Reading a minibinder interface on a bacterial peptidase

A glutamate on one helix of the target, a peptidase from Pseudomonadota, meets four side chains of the starting binder: two pack against it, and two engage its charged tip. The binder is a helical miniprotein of 94 residues. All complexes here are modelled, and all outcomes are predicted from them rather than measured.

Target sequence: MNEQAINIAIVRWLNDVVIGLNLCPFAGKPTGENRVRIFISPATDDELLLQDLRREMELLDEKSASEIETTLVVIPHHLHDFFDYNQFLNWAEKMIKRNGWTGVYQLATFHPDYCFAGAEPDDAENLTNRSPYPILHVIREASLEKALQFYEGIDAVPDNNKKCVESLSMEQKRKLFPYLIDN

Starting binder: SIGREALELVVEIREIAANPGYSEEARMFFTFAQHFLLKRVLDLFSQSLEAFRRSIEELLRRVERYEREKGGEMSEDERRSAEFIRRRLREILS

A model of the two together, with the target as the first chain:
């Protein structure tokens, strides 16, 4: 899959699934204001990916939120195994701490085989975080706090998202999640 | 609402962590607590409320451990801030 095709798949997923099903209240405004950076990493191993992630966070240090509110680090060539993806998060958190970014950046997680702790792989609730490629979503803590300041109904969000994806017909799932083999 | 109470606490911890009069070690712990709690609030958009509650319990255990292991090295104000966080986490869980 070339870079243009990957970008199209990510933009479609972001608009149709994340925003369209209202799974993440923080994505709509930055996407509509063209402040979401999509970075497609060429990395094929952990070290190259960690370097890319560090550079993307350095870029967020340089740019204001009005220029780049948040970054999607798309990983089409590495971390295809969900367990390897989760192991990499430990390295990413160590890098965040070493660079003084604890309290500055958060990582939200998306993966084609995403499975919540305590859930079964076939549970429909996993669809909320199943993306076309492995993604590390770099979120500014300040932006997150600001977006949540007046957000109502936070406690209900997990159940609402679960009910939303559980209510989808097989045809809706095929349309929204064409990148999953066994939706 | 447990999620709103947790978010309010995140904001309060951020201000505690920014206190220039605290030791670097204390500021690092409070920043960690802020970072951890905000992550779990973000995770409400991708996990169950029960998993969120368990994460609050884990943070409470880490605060209690920090108080036990570093309490003698903390200033009175640092100790009061840690106690405040511990009490707020317990209230959130109740």

That glutamate is the target's Glu145. The binder's first helix runs past it from target Asp155, while the second stretches from a polar region around target Glu141 to a hydrophobic patch around Pro25 and Leu144. Each variant is made from, and compared with, the best design so far, called the incumbent.

The model says R4Q/A26S leaves the interface about as strong as before, so the incumbent stays. Binder Arg4, in the first helix, hydrogen bonds to the backbone of target Tyr151, whereas glutamine only grazes that region. Position 26 makes no lasting contact with either side chain. The arginine's hydrogen bond appears dispensable.

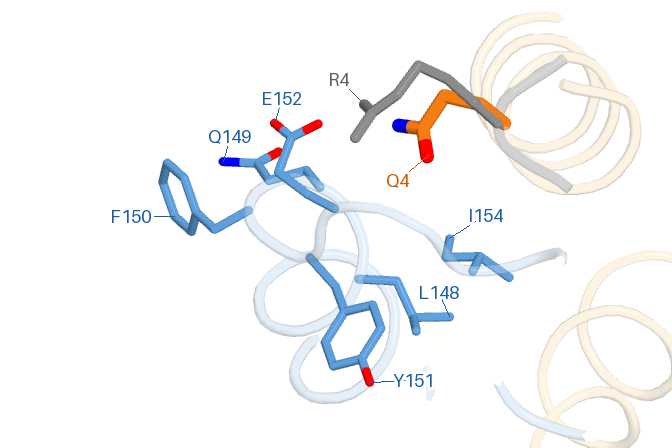
R4Q near target Leu148, Tyr151 and Ile154, with the old side chain gray, the new one orange and the target's residues blue. Each close-up shows one of several predicted models, with close polar atoms joined by dashes; the text follows the consensus of the predictions, so the two can differ.

If K39W/L42M is introduced, binding is predicted to weaken greatly. In the incumbent's second helix, Lys39 rests against target Gln106, and Leu42 against target Phe26, Ile139 and Leu144. The variant cannot be placed reliably on the target. Crowding by tryptophan is plausible, but the two replacements cannot be separated.

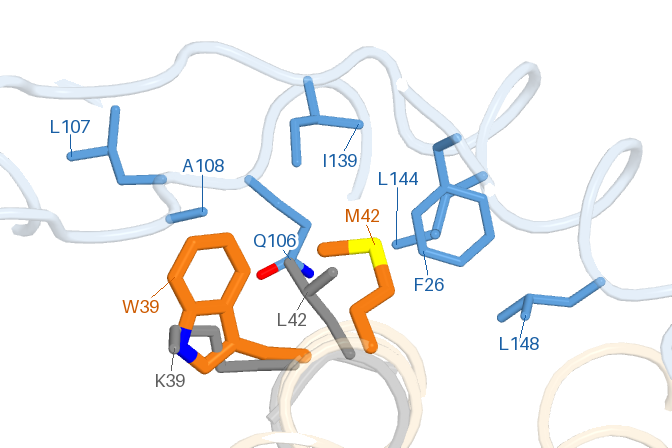
K39W/L42M laid onto the incumbent's pose, near target Phe26, Gln106, Ile139 and Leu144.

Our model suggests that L7I/R14D/L38E severely hinders recognition of the target. Binder Leu7 ordinarily touches target Leu148, Arg14 forms a salt bridge with Glu145, and Leu38 lies across Glu141, Leu144 and Glu145. No dependable arrangement emerges for the variant, perhaps because it brings two acidic groups to an already acidic surface.

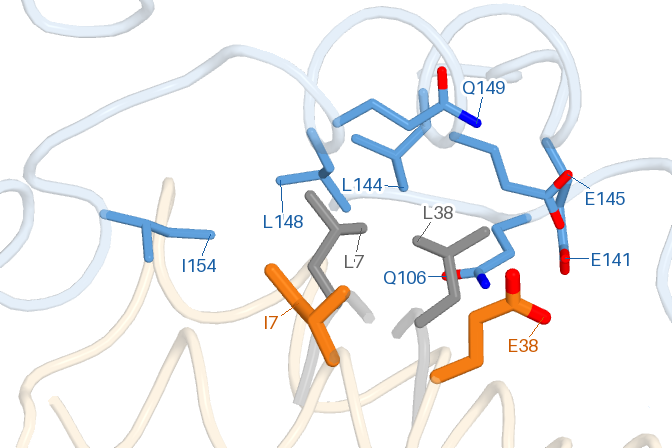
L7I and L38E near target Glu141, Leu144, Glu145 and Leu148.

What H35R does to predicted binding is reduce it sharply. Binder His35, in the second helix, hydrogen bonds to target Glu93, Gln106, Glu141 and the Gly103 backbone. Arginine might seem suited to the glutamates, yet the binder's placement becomes uncertain. Its long side chain may not fit this compact polar site.

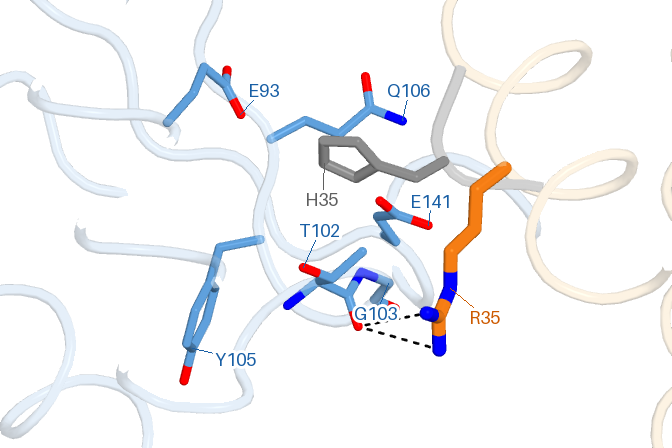
H35R among target Glu93, Gln106 and Glu141.

The modelled interface of H35Y is likely worse than the incumbent's, though by less than with arginine. Again there is no trustworthy pose. Tyrosine keeps a ring, but it is larger and probably cannot reproduce the hydrogen bonding geometry of histidine's two ring nitrogens.

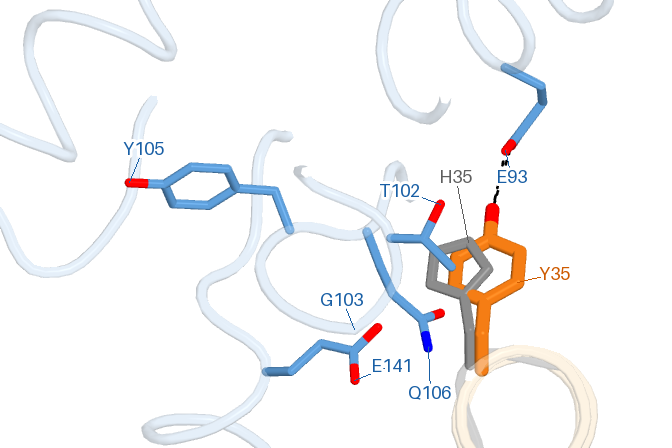
H35Y among target Glu93, Thr102, Gln106 and Glu141.

S1E/I2N/G3L is predicted to disfavor complex formation strongly. The incumbent's first three residues all hydrogen bond to target Asp155, with Ile2 and Gly3 using their backbones, as suits an acid at the start of a helix. The variant finds no settled position. Charge repulsion from glutamate or bulk from leucine could be responsible.

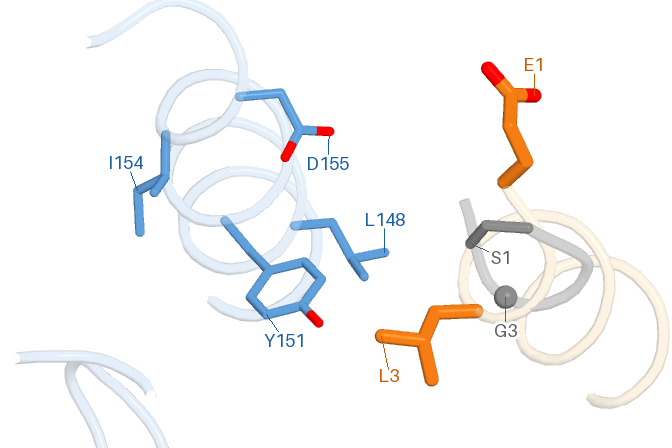
S1E and G3L near target Ile154 and Asp155.

The model says S1G leaves the interface essentially intact, and the starting design remains the incumbent. Glycine substitutes a backbone hydrogen bond for serine's bond to target Asp155, and the backbone of binder Arg4 adds another. The serine side chain seems unnecessary.

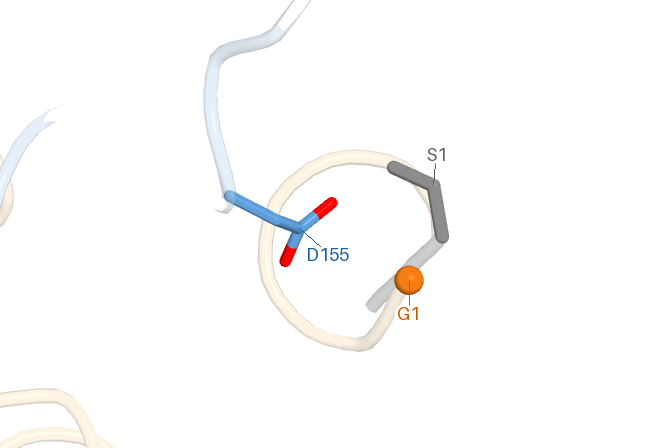
S1G beside target Asp155.

With R14K/T31H/S46M in the binder, binding is expected to weaken. The original residues contact target Glu145, Thr102 and Phe116, respectively. Lysine preserves the positive charge, while histidine and methionine add bulk to the second helix. The variant's placement is too uncertain to show which replacement matters.

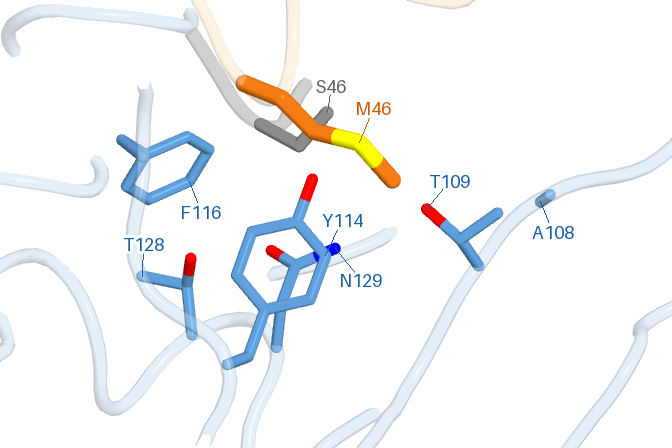
S46M near target Phe116, Thr128 and Asn129.

Our model suggests that F32E enhances recognition, and this variant becomes the incumbent. Binder Phe32, in the second helix, only brushes target Thr102, but glutamate forms a salt bridge with target Lys97. Trading an underused ring for a charge pair apparently outweighs a lost contact between binder Phe45 and target Phe26.

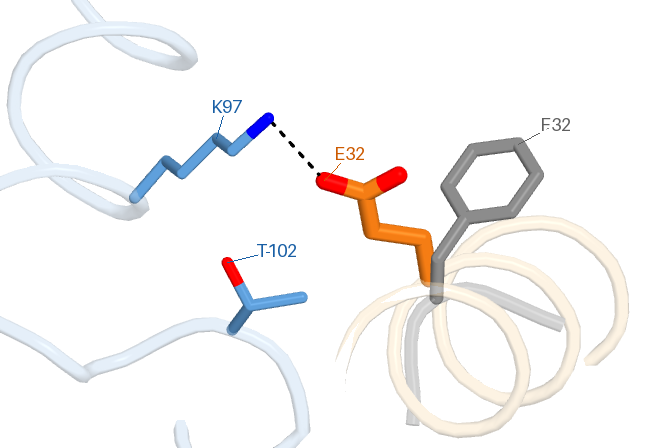
F32E near target Lys97 and Thr102.

What V11P/Q34R/L42F does to predicted binding is improve it, and all three replacements are carried forward. Binder Gln34 hydrogen bonds to target Glu141, whereas arginine makes salt bridges with both Glu141 and Glu145. Binder Phe42 keeps leucine's contacts with target Ile139 and Leu144 and also reaches Cys24. Position 11 scarcely meets the target either way. Charge pairing and fuller packing may both help, but neither is isolated here.

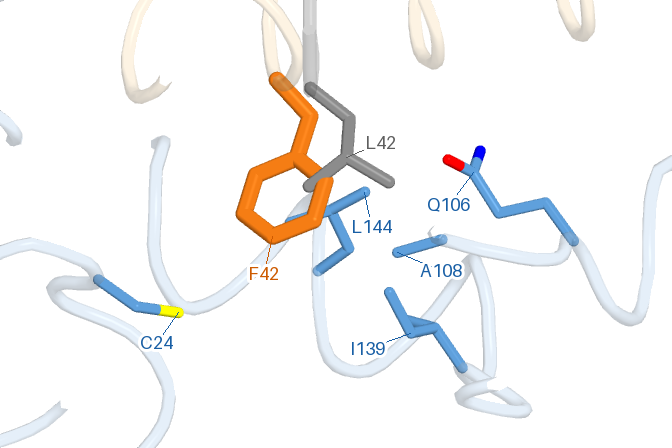
L42F near target Cys24, Ile139 and Leu144.

The computed interface of F45K is likely far worse than the incumbent's. Binder Phe45, late in the second helix, nestles among target Pro25, Leu148, Tyr151, Ile154 and Val157. Lysine keeps the backbone hydrogen bond to target Asn161 but packs only against Cys24. A flexible, charged chain seems a poor substitute for a ring in this hydrophobic pocket.

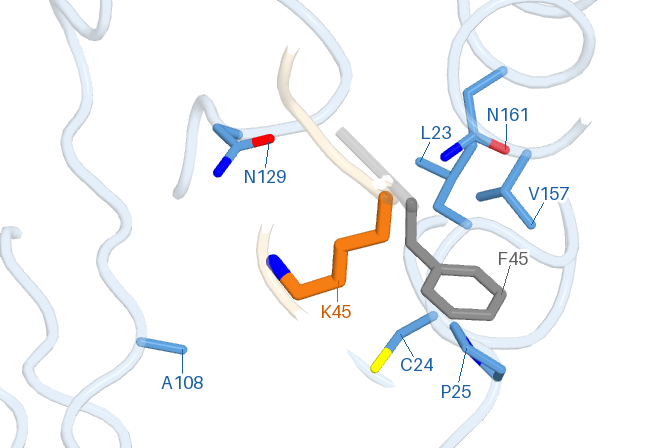
F45K near target Cys24, Pro25, Val157 and Asn161.

T31F/H35K/L38N is expected to disfavor complex formation heavily, and it yields no reliable pose. In the incumbent, Thr31 touches target Thr102, His35 hydrogen bonds to Glu141, and Leu38 covers Leu144 and nearby glutamates. Lysine may repeat arginine's difficulty at position 35, although added bulk at 31 or lost hydrophobic packing at 38 could also contribute.

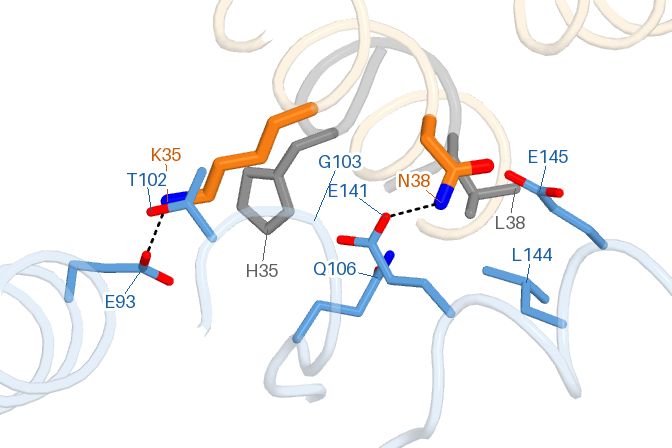
H35K and L38N near target Gln106, Glu141, Leu144 and Glu145.

The model says P11R/S46T/Q47V weakens the interface greatly. Binder position 11 remains marginal, and Thr46 keeps target Phe116 while adding Asn129. In the following loop, valine loses the contact of binder Gln47 with Phe116. The backbone bond from binder Arg4 to target Asp155 also disappears, but these modest changes do not clearly explain so large a drop.

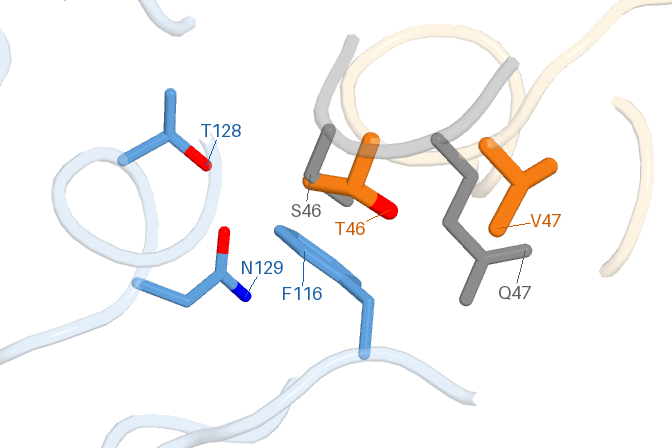
S46T and Q47V near target Phe116, Thr128 and Asn129.

If S1N/H35Q/F42Y is introduced, predicted binding stays about the same, and the incumbent is kept. Binder Gln35 preserves the hydrogen bond to target Glu141 and adds one to the Tyr105 backbone. Binder Tyr42 retains phenylalanine's contacts and gains target Pro25, while position 1 hardly engages. Both substitutes at the interface seem tolerated, at least together.

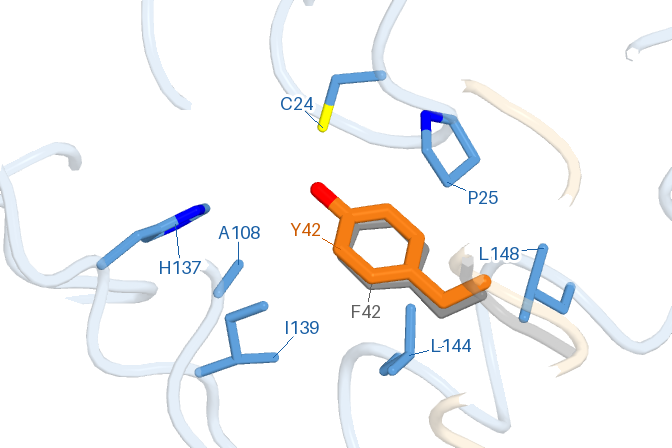
F42Y near target Cys24, Pro25, Ile139 and Leu144.

Our model suggests that G3A hinders recognition. Alanine keeps the backbone hydrogen bond to target Asp155 and adds packing against Ile154 and Asp155. However, binder Arg4 loses its bond to Asp155, and binder Leu44 and Leu49 lose target Ile154 and Pro158, respectively. Even a methyl group may wedge the surfaces apart here.

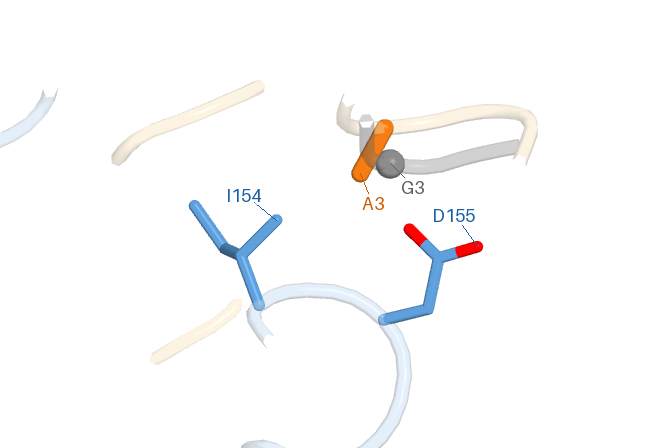
G3A beside target Ile154 and Asp155.

The effect of F42I on predicted binding is a steep reduction. Isoleucine keeps target Leu144 and picks up Gln106, but gives up Cys24 and Ile139. Shorter and branched near the backbone, it probably cannot fill the space that a ring occupies.

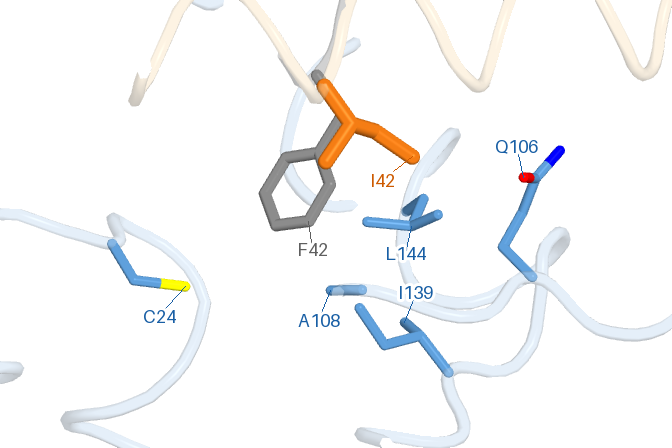
F42I near target Cys24, Gln106, Ile139 and Leu144.

The modelled interface of L7F/S46R is likely much worse than the incumbent's. Binder Phe7 extends from target Leu148 to Glu145 and Gln149, and binder Arg46 adds target Asn129 to Phe116. Meanwhile, binder Arg4 and Leu49 lose their holds on target Asp155 and Pro158. The larger side chains may gain local contacts at the expense of overall fit.

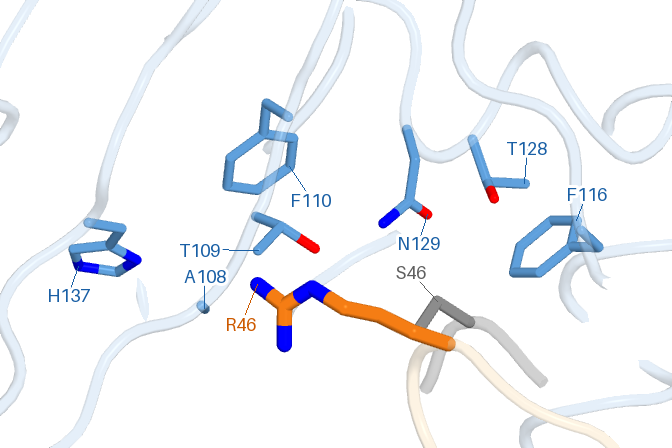
S46R near target Phe116, Thr128 and Asn129.

S1G/R34Y is predicted to favor complex formation, and it becomes the incumbent. Binder Tyr34 exchanges arginine's salt bridges for packing against target Gly103 and Glu141 and a hydrogen bond to Glu145. Position 1 still only skims target Asp155. Since S1G alone is neutral in the starting design, tyrosine is the likelier source of the gain.

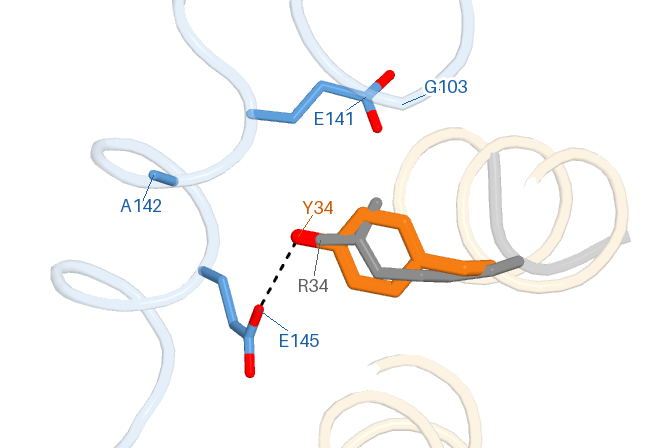
R34Y near target Gly103, Glu141 and Glu145.

This variant is the best of the series. It differs from the start by S1G/V11P/F32E/Q34Y/L42F and is predicted to bind far better, with a confidently modelled interface.

Final binder: GIGREALELVPEIREIAANPGYSEEARMFFTEAYHFLLKRVFDLFSQSLEAFRRSIEELLRRVERYEREKGGEMSEDERRSAEFIRRRLREILS

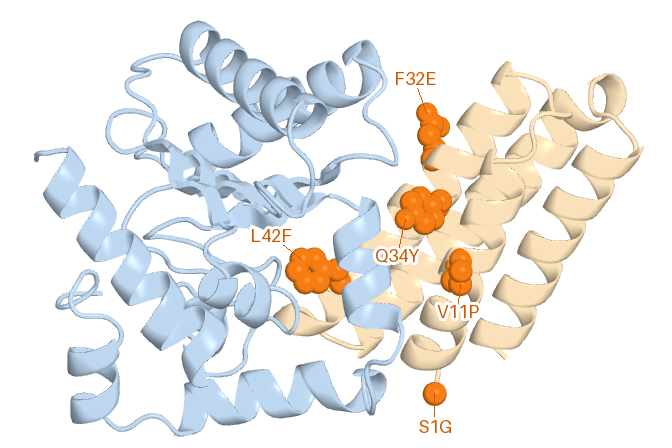
The final complex, with the target pale blue, the binder pale orange and the side chains that differ from the start as orange spheres.

The predictions favor a binder whose second helix brings aromatic rings to the target's hydrophobic patch: phenylalanine at 45, and phenylalanine or perhaps tyrosine at 42. At the polar end, they favor glutamate at 32 facing target Lys97, tyrosine at 34 reaching Glu145, and histidine or possibly glutamine at 35 bonding to Glu141. In the first helix, glycine at 3 appears to let the backbone sit closely against target Asp155. Binder Leu7, Arg14, Leu38, Lys39 and Ser46 complete the main contacts, though they are varied only alongside other positions.

The predictions argue against lysine at binder position 45, isoleucine at 42, arginine or tyrosine at 35, and added bulk at 3. Less certainly, they also discourage larger residues at 46 and acids facing the target's Glu141 and Glu145.